# Designing a minibinder for a Knr4/Smi1-like protein

The target is a Knr4/Smi1-like domain-containing protein from Streptomyces.

Target sequence: MNETEQLLEQVTARARDAVREHGKPRPAPLADGETDRTESALGFALPPLLAALYTRVGDGGFGPEYGLLPLRQAIAAYEAGRSSDWGWPEGVLPIADLGCAMSACVDCRSETARMLLFEPNPGDPDLAWYHLSPSLADWLRDWLDGTGWFREEWDEDETDAGPWAEFSSRI

Starting binder sequence: DEKEKEDDEEIYELIEEIYELINELPKKTKDNFEDIFFKFFEKFFKTNSPKDTYDFLKTQKRYLKWALKREQ

Predicted starting complex, target first:
């Protein structure tokens, strides 16, 4: 079994444990056709791992923090950002609400499906974007292991959350 | 019972810490954080266990501390 399938099994198991422990039903997975229609509407492909999360684990409601957004909500947020004067970067899909107006986003144009942190509260788009994780897979692995951003204690100066230098080229 | 009382106490302590951190933000940023945080927390707390709520609040505190450092 490869690392991607192991990761999907671990995320699925964590999602089942949350249902078992809290009695809340897991959102049903999306059909493959739904993700295909989404990609056509967006004009770019979802990273394969992200698509697999939605079609094999569920349409949101699982994962780090508040859990992944249902796909339609993520798209609506992306489209609202793209149509706004704020300058939302092309191909960057918000997939999880982190609270405090922050979002975890996946860069669908990157080869690794890198994760970006959107922190808009200062009100300046040039200061709102940071690296969150080298990849979606690493972000999920860190969550499952309790490492990285998910560890009990960390020094803000020692995080990997540096500014995303490509932001201006993607607006 | 005593375990539930201890869990609730830890949650209230975290909420107080988060509130103190939010109050250190600039006024406009503070208003945004307060509005979003309390709306989301109320819904989250009603639908999740005390343990999951505690873990979530710890993570919220971390992101807020990161954001506050950036403001300085």
């Amino acid at each position: 079994m490869n690392e991607t399938e192991q990761l999907l099994e671990q995320v699925t198991a964590r999602a089942r444990d949350a249902v078992r422990e809290h009695g809340k039903p897991r959102p049903a997975p999306l059909a493959d056709g739904e993700t295909d229609r989404t990609e056509s509407a967006l004009g770019f492909a979802l990273p394969p791992l992200l698509a697999a999360l939605y079609t094999r684990v569920g349409d949101g409601g699982f994962g780090p923090e508040y859990g992944l957004l249902p796909l339609r909500q993520a798209i609506a947020a992306y489209e609202a950002g793209r149509s706004s004067d704020w300058g939302w970067p092309e191909g960057v899909l918000p997939i999880a609400d982190l609270g405090c107006a922050m979002s975890a986003c996946v860069d669908c144009r990157s080869e690794t499906a890198r994760m970006l942190l959107f922190e808009p509260n200062p009100g300046d788009p040039d200061l709102a974007w940071y690296h969150l994780s080298p990849s979606l897979a690493d972000w999920l692995r860190d969550w499952l292991d309790g490492t990285g951003w998910f560890r009990e204690e960390w020094d803000e100066d020692e995080t990997d959350a540096g500014p995303w230098a490509e932001f201006s080229s993607r607006i | 019972d005593e375990k539930e009382k201890e869990d609730d106490e830890e949650i209230y302590e975290l909420i107080e810490e988060i509130y103190e951190l939010i109050n250190e933000l600039p006024k406009k940023t503070k208003d945004n954080f307060e509005d979003i945080f309390f709306k989301f927390f109320e819904k989250f707390f009603k639908t999740n266990s005390p343990k999951d709520t505690y873990d979530f609040l710890k993570t919220q505190k971390r992101y807020l501390k990161w954001a506050l450092k950036r403001e300085q």

All structures and binding changes described here are the predictions of a computational model, not experimental observations.

## Around target K24 and Y66

As far as binding the target goes, the binder replacement T47->Y is predicted to be neutral. The threonine sits in a loop and only grazes target K24, and the larger tyrosine does no more. The starting design remains the current lead.

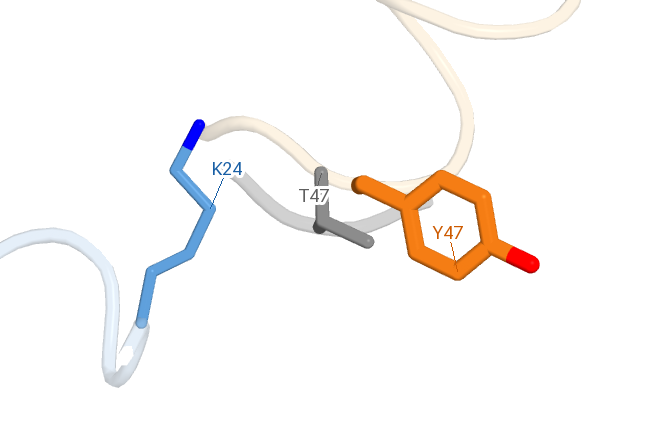
T47->Y beside target K24, with the old side chain in gray, the new one in orange and the target in blue. In every panel, a dashed line is a polar contact in that particular model; the discussion ignores those that don't recur across predictions.

Applied to helix 3 of the binder, F56->V is predicted to be neutral for binding. Phenylalanine lies against target E65 and Y66, while valine reaches only Y66. A smaller hydrophobic group appears sufficient but offers no advantage, so F56 stays.

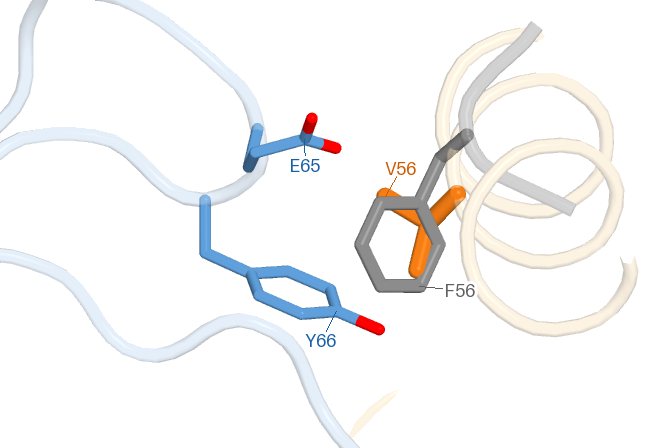
F56->V with target E65 and Y66.

## Along binder helix 3

With K69->R, the binder is expected to bind the target as before. Lysine rests against target E156, whereas arginine hydrogen-bonds to that residue's backbone. Binder Y63 also gains a hydrogen bond to target W149, and binder W66 meets target M102, with no net benefit. K69 stays.

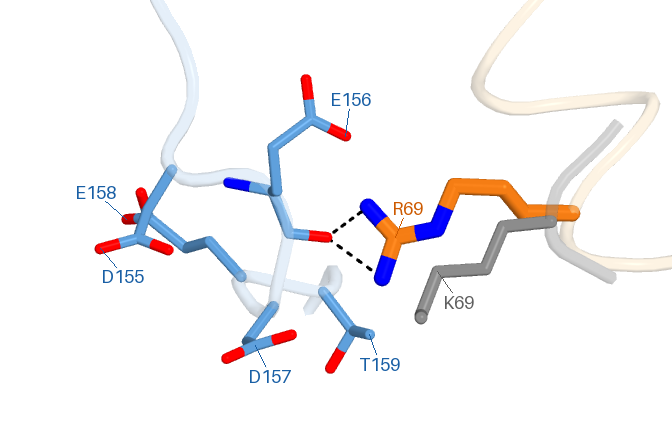
K69->R with target D155, E156, D157, E158 and T159.

In the event of D52->Y, predicted affinity stays put. Aspartate's hydrogen bond to target H22 gives way to tyrosine packing against target H22 and K24. This looks like an even trade, and the current lead is unchanged.

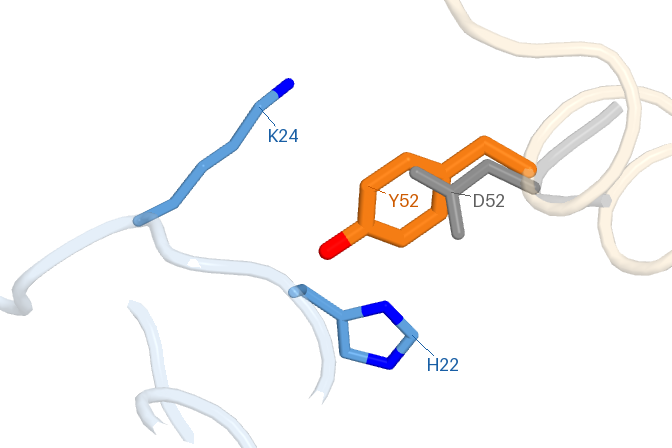
D52->Y with target H22 and K24, the old binder superimposed on the new pose.

For R62->K, computed binding to the target is much higher. Arginine hydrogen-bonds to the backbone of target W149, R151 and E152 and lies against E152 and W154. Lysine keeps the W149 backbone bond, packs against both tryptophans and forms a salt bridge with target E65.

The shorter side chain plausibly places its charge within reach of the glutamate while its methylene groups cover aromatic surface. Other contacts appear too: binder F56 hydrogen-bonds through its backbone to target Y66, binder T59 packs against that same tyrosine, and binder K65 forms a salt bridge with target E156. This mutant becomes the current lead.

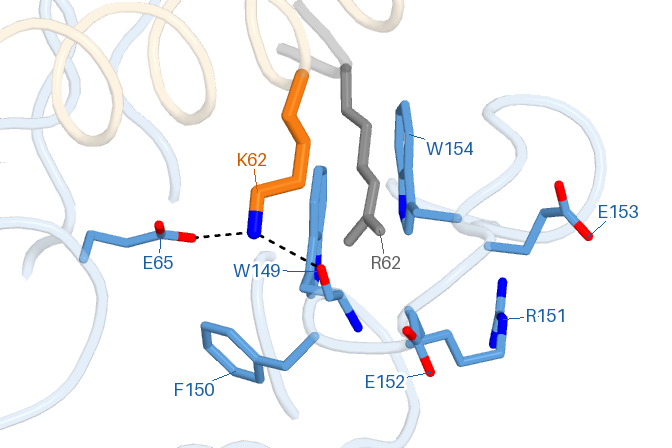
R62->K with target E65 and the stretch from W149 to W154.

The Q60->E mutant is modelled as binding more strongly than the current lead. Glutamine and glutamate both hydrogen-bond to target Y66 and the backbone of target C100, and both lie against target G99, so the contacts at this position do not explain the gain. A charged carboxylate may simply be the stronger hydrogen-bond acceptor. Nearby, binder Y63 now meets target G99, and binder W66 meets target M102. E60 joins K62 in the current lead.

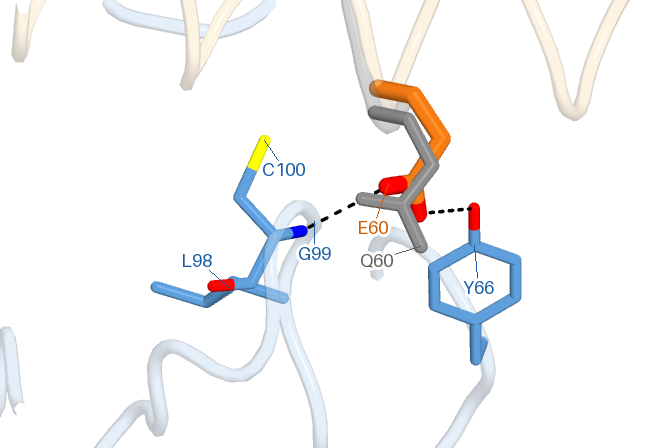
Q60->E with target Y66, L98, G99 and C100.

As far as predicted binding goes, Y63->K is strongly detrimental. Tyrosine hydrogen-bonds to target E65 and nestles among target E65, L98, G99, M102, L117 and W149. Lysine makes a salt bridge with target E65, bonds to the L98 backbone and touches C100, M102 and F150, but gives up L117 and W149.

The likely cost is replacing an aromatic ring with a charge in largely hydrophobic surroundings. Binder T59 also loses its hold on target E65, and the binder F56 backbone loses its bond to target Y66. Y63 is retained.

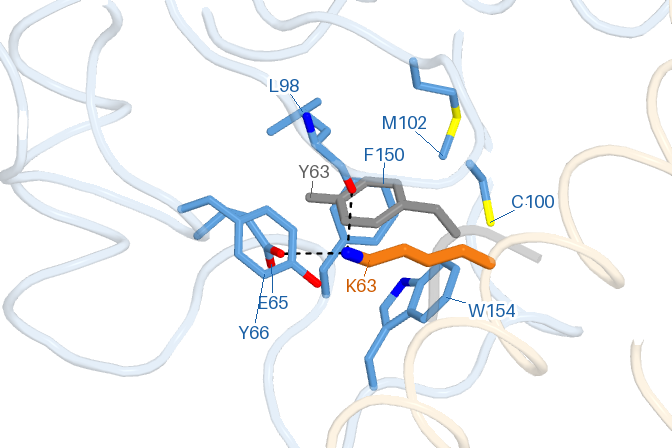
Y63->K with target E65, Y66, L98, C100, M102, F150 and W154.

Applied to the current lead, D55->S is predicted to be neutral for binding. Neither side chain makes a lasting contact with the target, which fits the result. Some neighbouring contacts with target Y66 and G99 lapse without evident cost. The replacement is not kept.

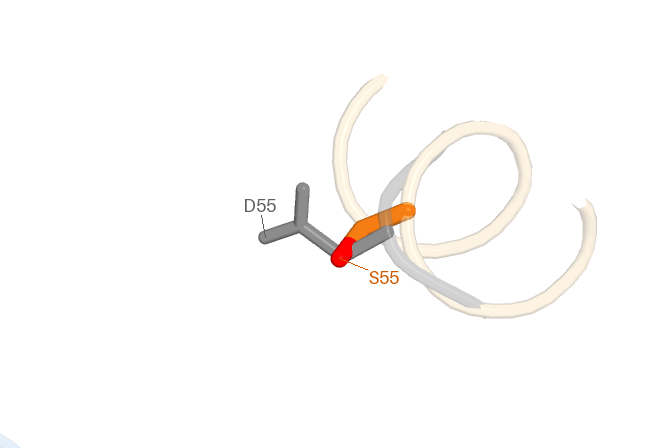
D55->S, with no target residue near enough to be drawn.

Carrying Y63->N, the binder is expected to bind the target far less readily. Asparagine hydrogen-bonds to target E65, W149 and the L98 backbone, and still touches M102 and W149. However, tyrosine's packing against target E65, L98, G99 and L117 is gone, and binder T59 loses its contacts with target E65 and Y66.

Both lysine and asparagine find polar partners here, yet both fare badly. This suggests that filling the site with a ring matters more than adding hydrogen bonds. The current lead keeps its tyrosine.

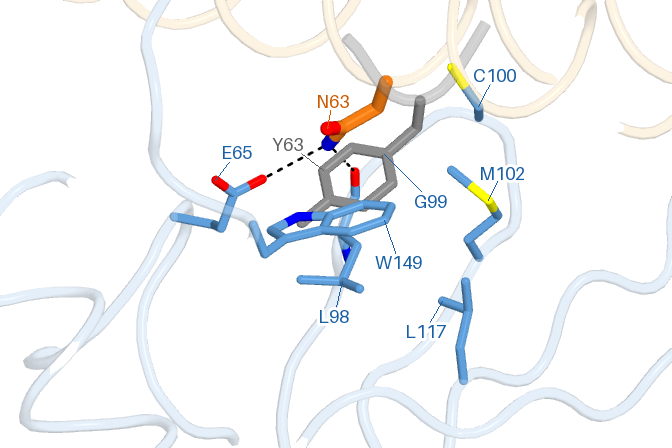
Y63->N with target E65, L98, G99, C100, M102, L117 and W149.

## Binder helix 2 and the loop that follows it

With F33->G, affinity for the target is predicted to decrease. From helix 2, phenylalanine reaches target C100 and N121, while glycine makes no stable contact. Binder L64 picks up target C100, but binder Y63 loses target L117, and binder E71 approaches the like charge of target E119. Lost packing is a likely cause, perhaps compounded by glycine's low helix propensity. The mutant is set aside.

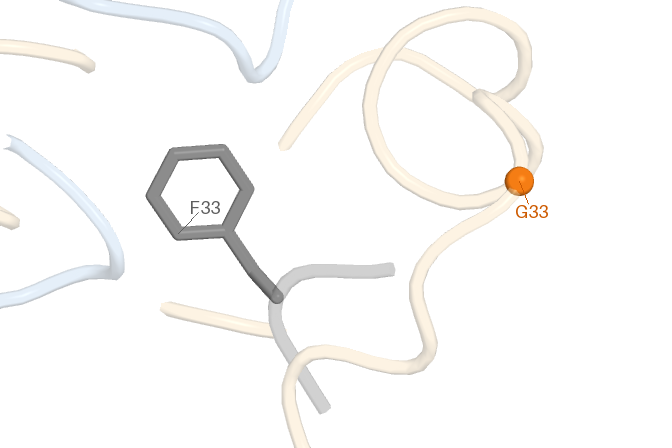
F33->G, the old binder superimposed on the new pose, with no target residue near enough to be drawn.

For N48->Q, modelled binding is steady. This loop asparagine only brushes target K24, and glutamine finds no lasting partner. The hydrogen bond from binder T59 to target E65 disappears with no apparent penalty. N48 stays.

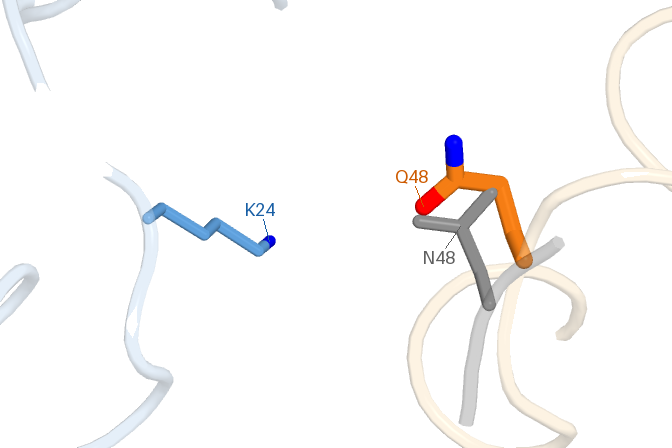
N48->Q with target K24.

The F33->V mutant is predicted to bind about as strongly as the current lead. Valine keeps the contact with target N121 but not with C100. Its neighbours seem to compensate: binder T29 and N32 settle against target N121, and binder L64 covers target C100. Comparison with glycine suggests that position 33 needs some hydrophobic bulk, though not necessarily a ring. F33 is retained.

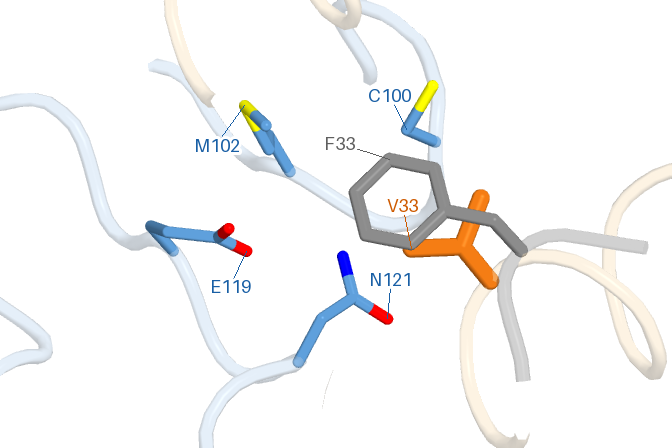
F33->V with target C100, M102, E119 and N121.

## Facing the target loops at E65, C100 and N121

As far as binding goes, T59->R is computed to be neutral. Both side chains extend from helix 3 to lie against target E65 and Y66, and arginine turns the hydrogen bond with E65 into a salt bridge. Any gain may be offset elsewhere, since the binder's F56, Y63 and K65 lose interactions with target Y66, L117 and E156, respectively. T59 stays.

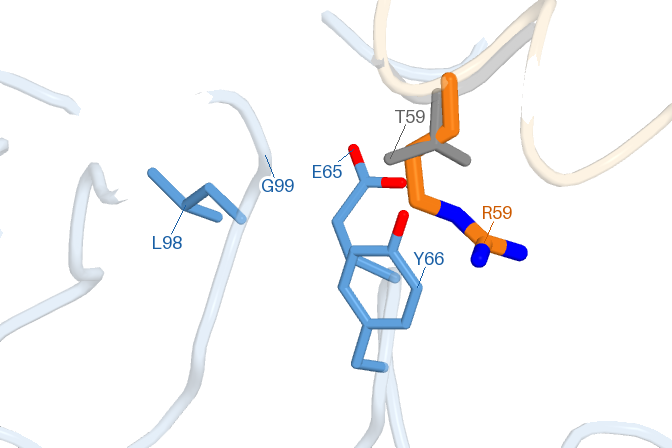
T59->R with target E65, Y66, L98 and G99.

Applied together, F33->T + L64->P are predicted to be highly detrimental to binding. In the current lead, binder F33 rests against target C100 and N121, and binder L64 just skims C100. The mutant cannot be placed reliably on the target, so there are no new contacts to interpret.

Proline lacks a backbone amide hydrogen and could distort helix 3, which carries most of the interface. Neither replacement is tested alone, however, so the blame cannot be assigned. Both are discarded.

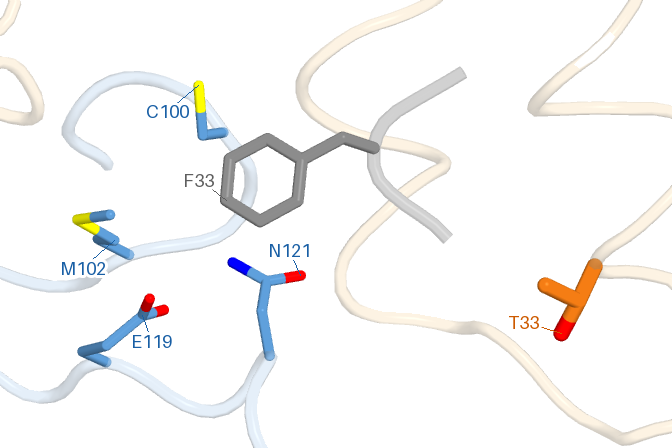
F33->T with target C100, M102, E119 and N121, the mutant superimposed on the earlier design's pose.

With A67->L, the binder is expected to bind much as before. Alanine, on helix 3, scarcely reaches target M102 and E119, whereas leucine packs against both and against target N121. Binder T29 and Y63 gain contacts with target N121 and C100, respectively.

Against this, the binder's T59, K62 and Y63 lose interactions with target E65, W149 and L117, and binder E71 nears the negative charge of target E119. The added bulk seems only to redistribute contacts, and A67 stays.

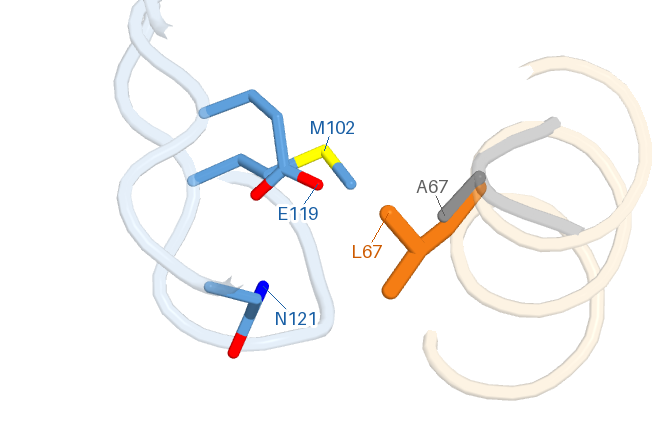
A67->L with target M102, E119 and N121.

In the event of T29->S + I36->Q, both on helix 2, predicted affinity increases. Threonine lies against target P122, while serine only grazes target N121 and P122. Glutamine packs against target A101, just as isoleucine does. Elsewhere, the binder's N32, F40 and E60 gain packing against target N121, Y66 and C100, respectively, while binder Y63 loses target G99.

The replaced residues' own contacts do not explain the improvement. Helix 2 may seat better as a whole, but neither replacement can be credited alone. Both are carried forward.

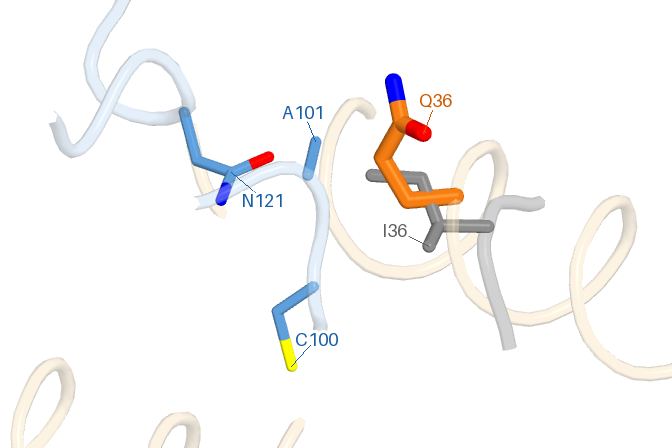
I36->Q with target C100, A101 and N121.

## The interface as a whole

The best design overall carries T29->S + I36->Q + Q60->E + R62->K. It is predicted to bind far better than the starting design, and its interface is modelled with confidence.

Final binder sequence: DEKEKEDDEEIYELIEEIYELINELPKKSKDNFEDQFFKFFEKFFKTNSPKDTYDFLKTEKKYLKWALKREQ

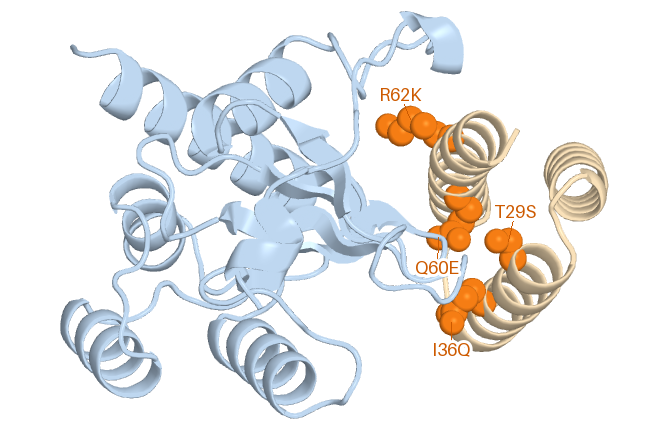
The final complex, with the target in pale blue, the binder in pale orange and the side chains that differ from the start as orange spheres.

The predictions favor a binder that grips this target mainly through helix 3. They call for tyrosine at binder position 63, with its ring among target L98, M102, L117 and W149 and a hydrogen bond to target E65. At 62 they prefer lysine to arginine, pairing with target E65 beside W149 and W154. At 60 they prefer glutamate to glutamine, bonding to target Y66 and the C100 backbone.

Further along that helix, binder W66 covers a broad patch that includes target M102, Y130 and W149, and binder K65 and K69 form salt bridges with target E156 and D157. Binder W66 and K65 are never replaced, so their value is inferred from contacts alone.

On helix 2, the predictions favor a hydrophobic side chain at 33, either phenylalanine or valine, and the combination of serine at 29 with glutamine at 36. The replacements tried at binder positions 47, 48, 52, 55, 56, 59, 67 and 69 make little difference, even where they add contacts. The predictions argue against exchanging the ring at 63 for a charged or small polar side chain, removing the side chain at 33, and combining threonine at 33 with a proline inside helix 3.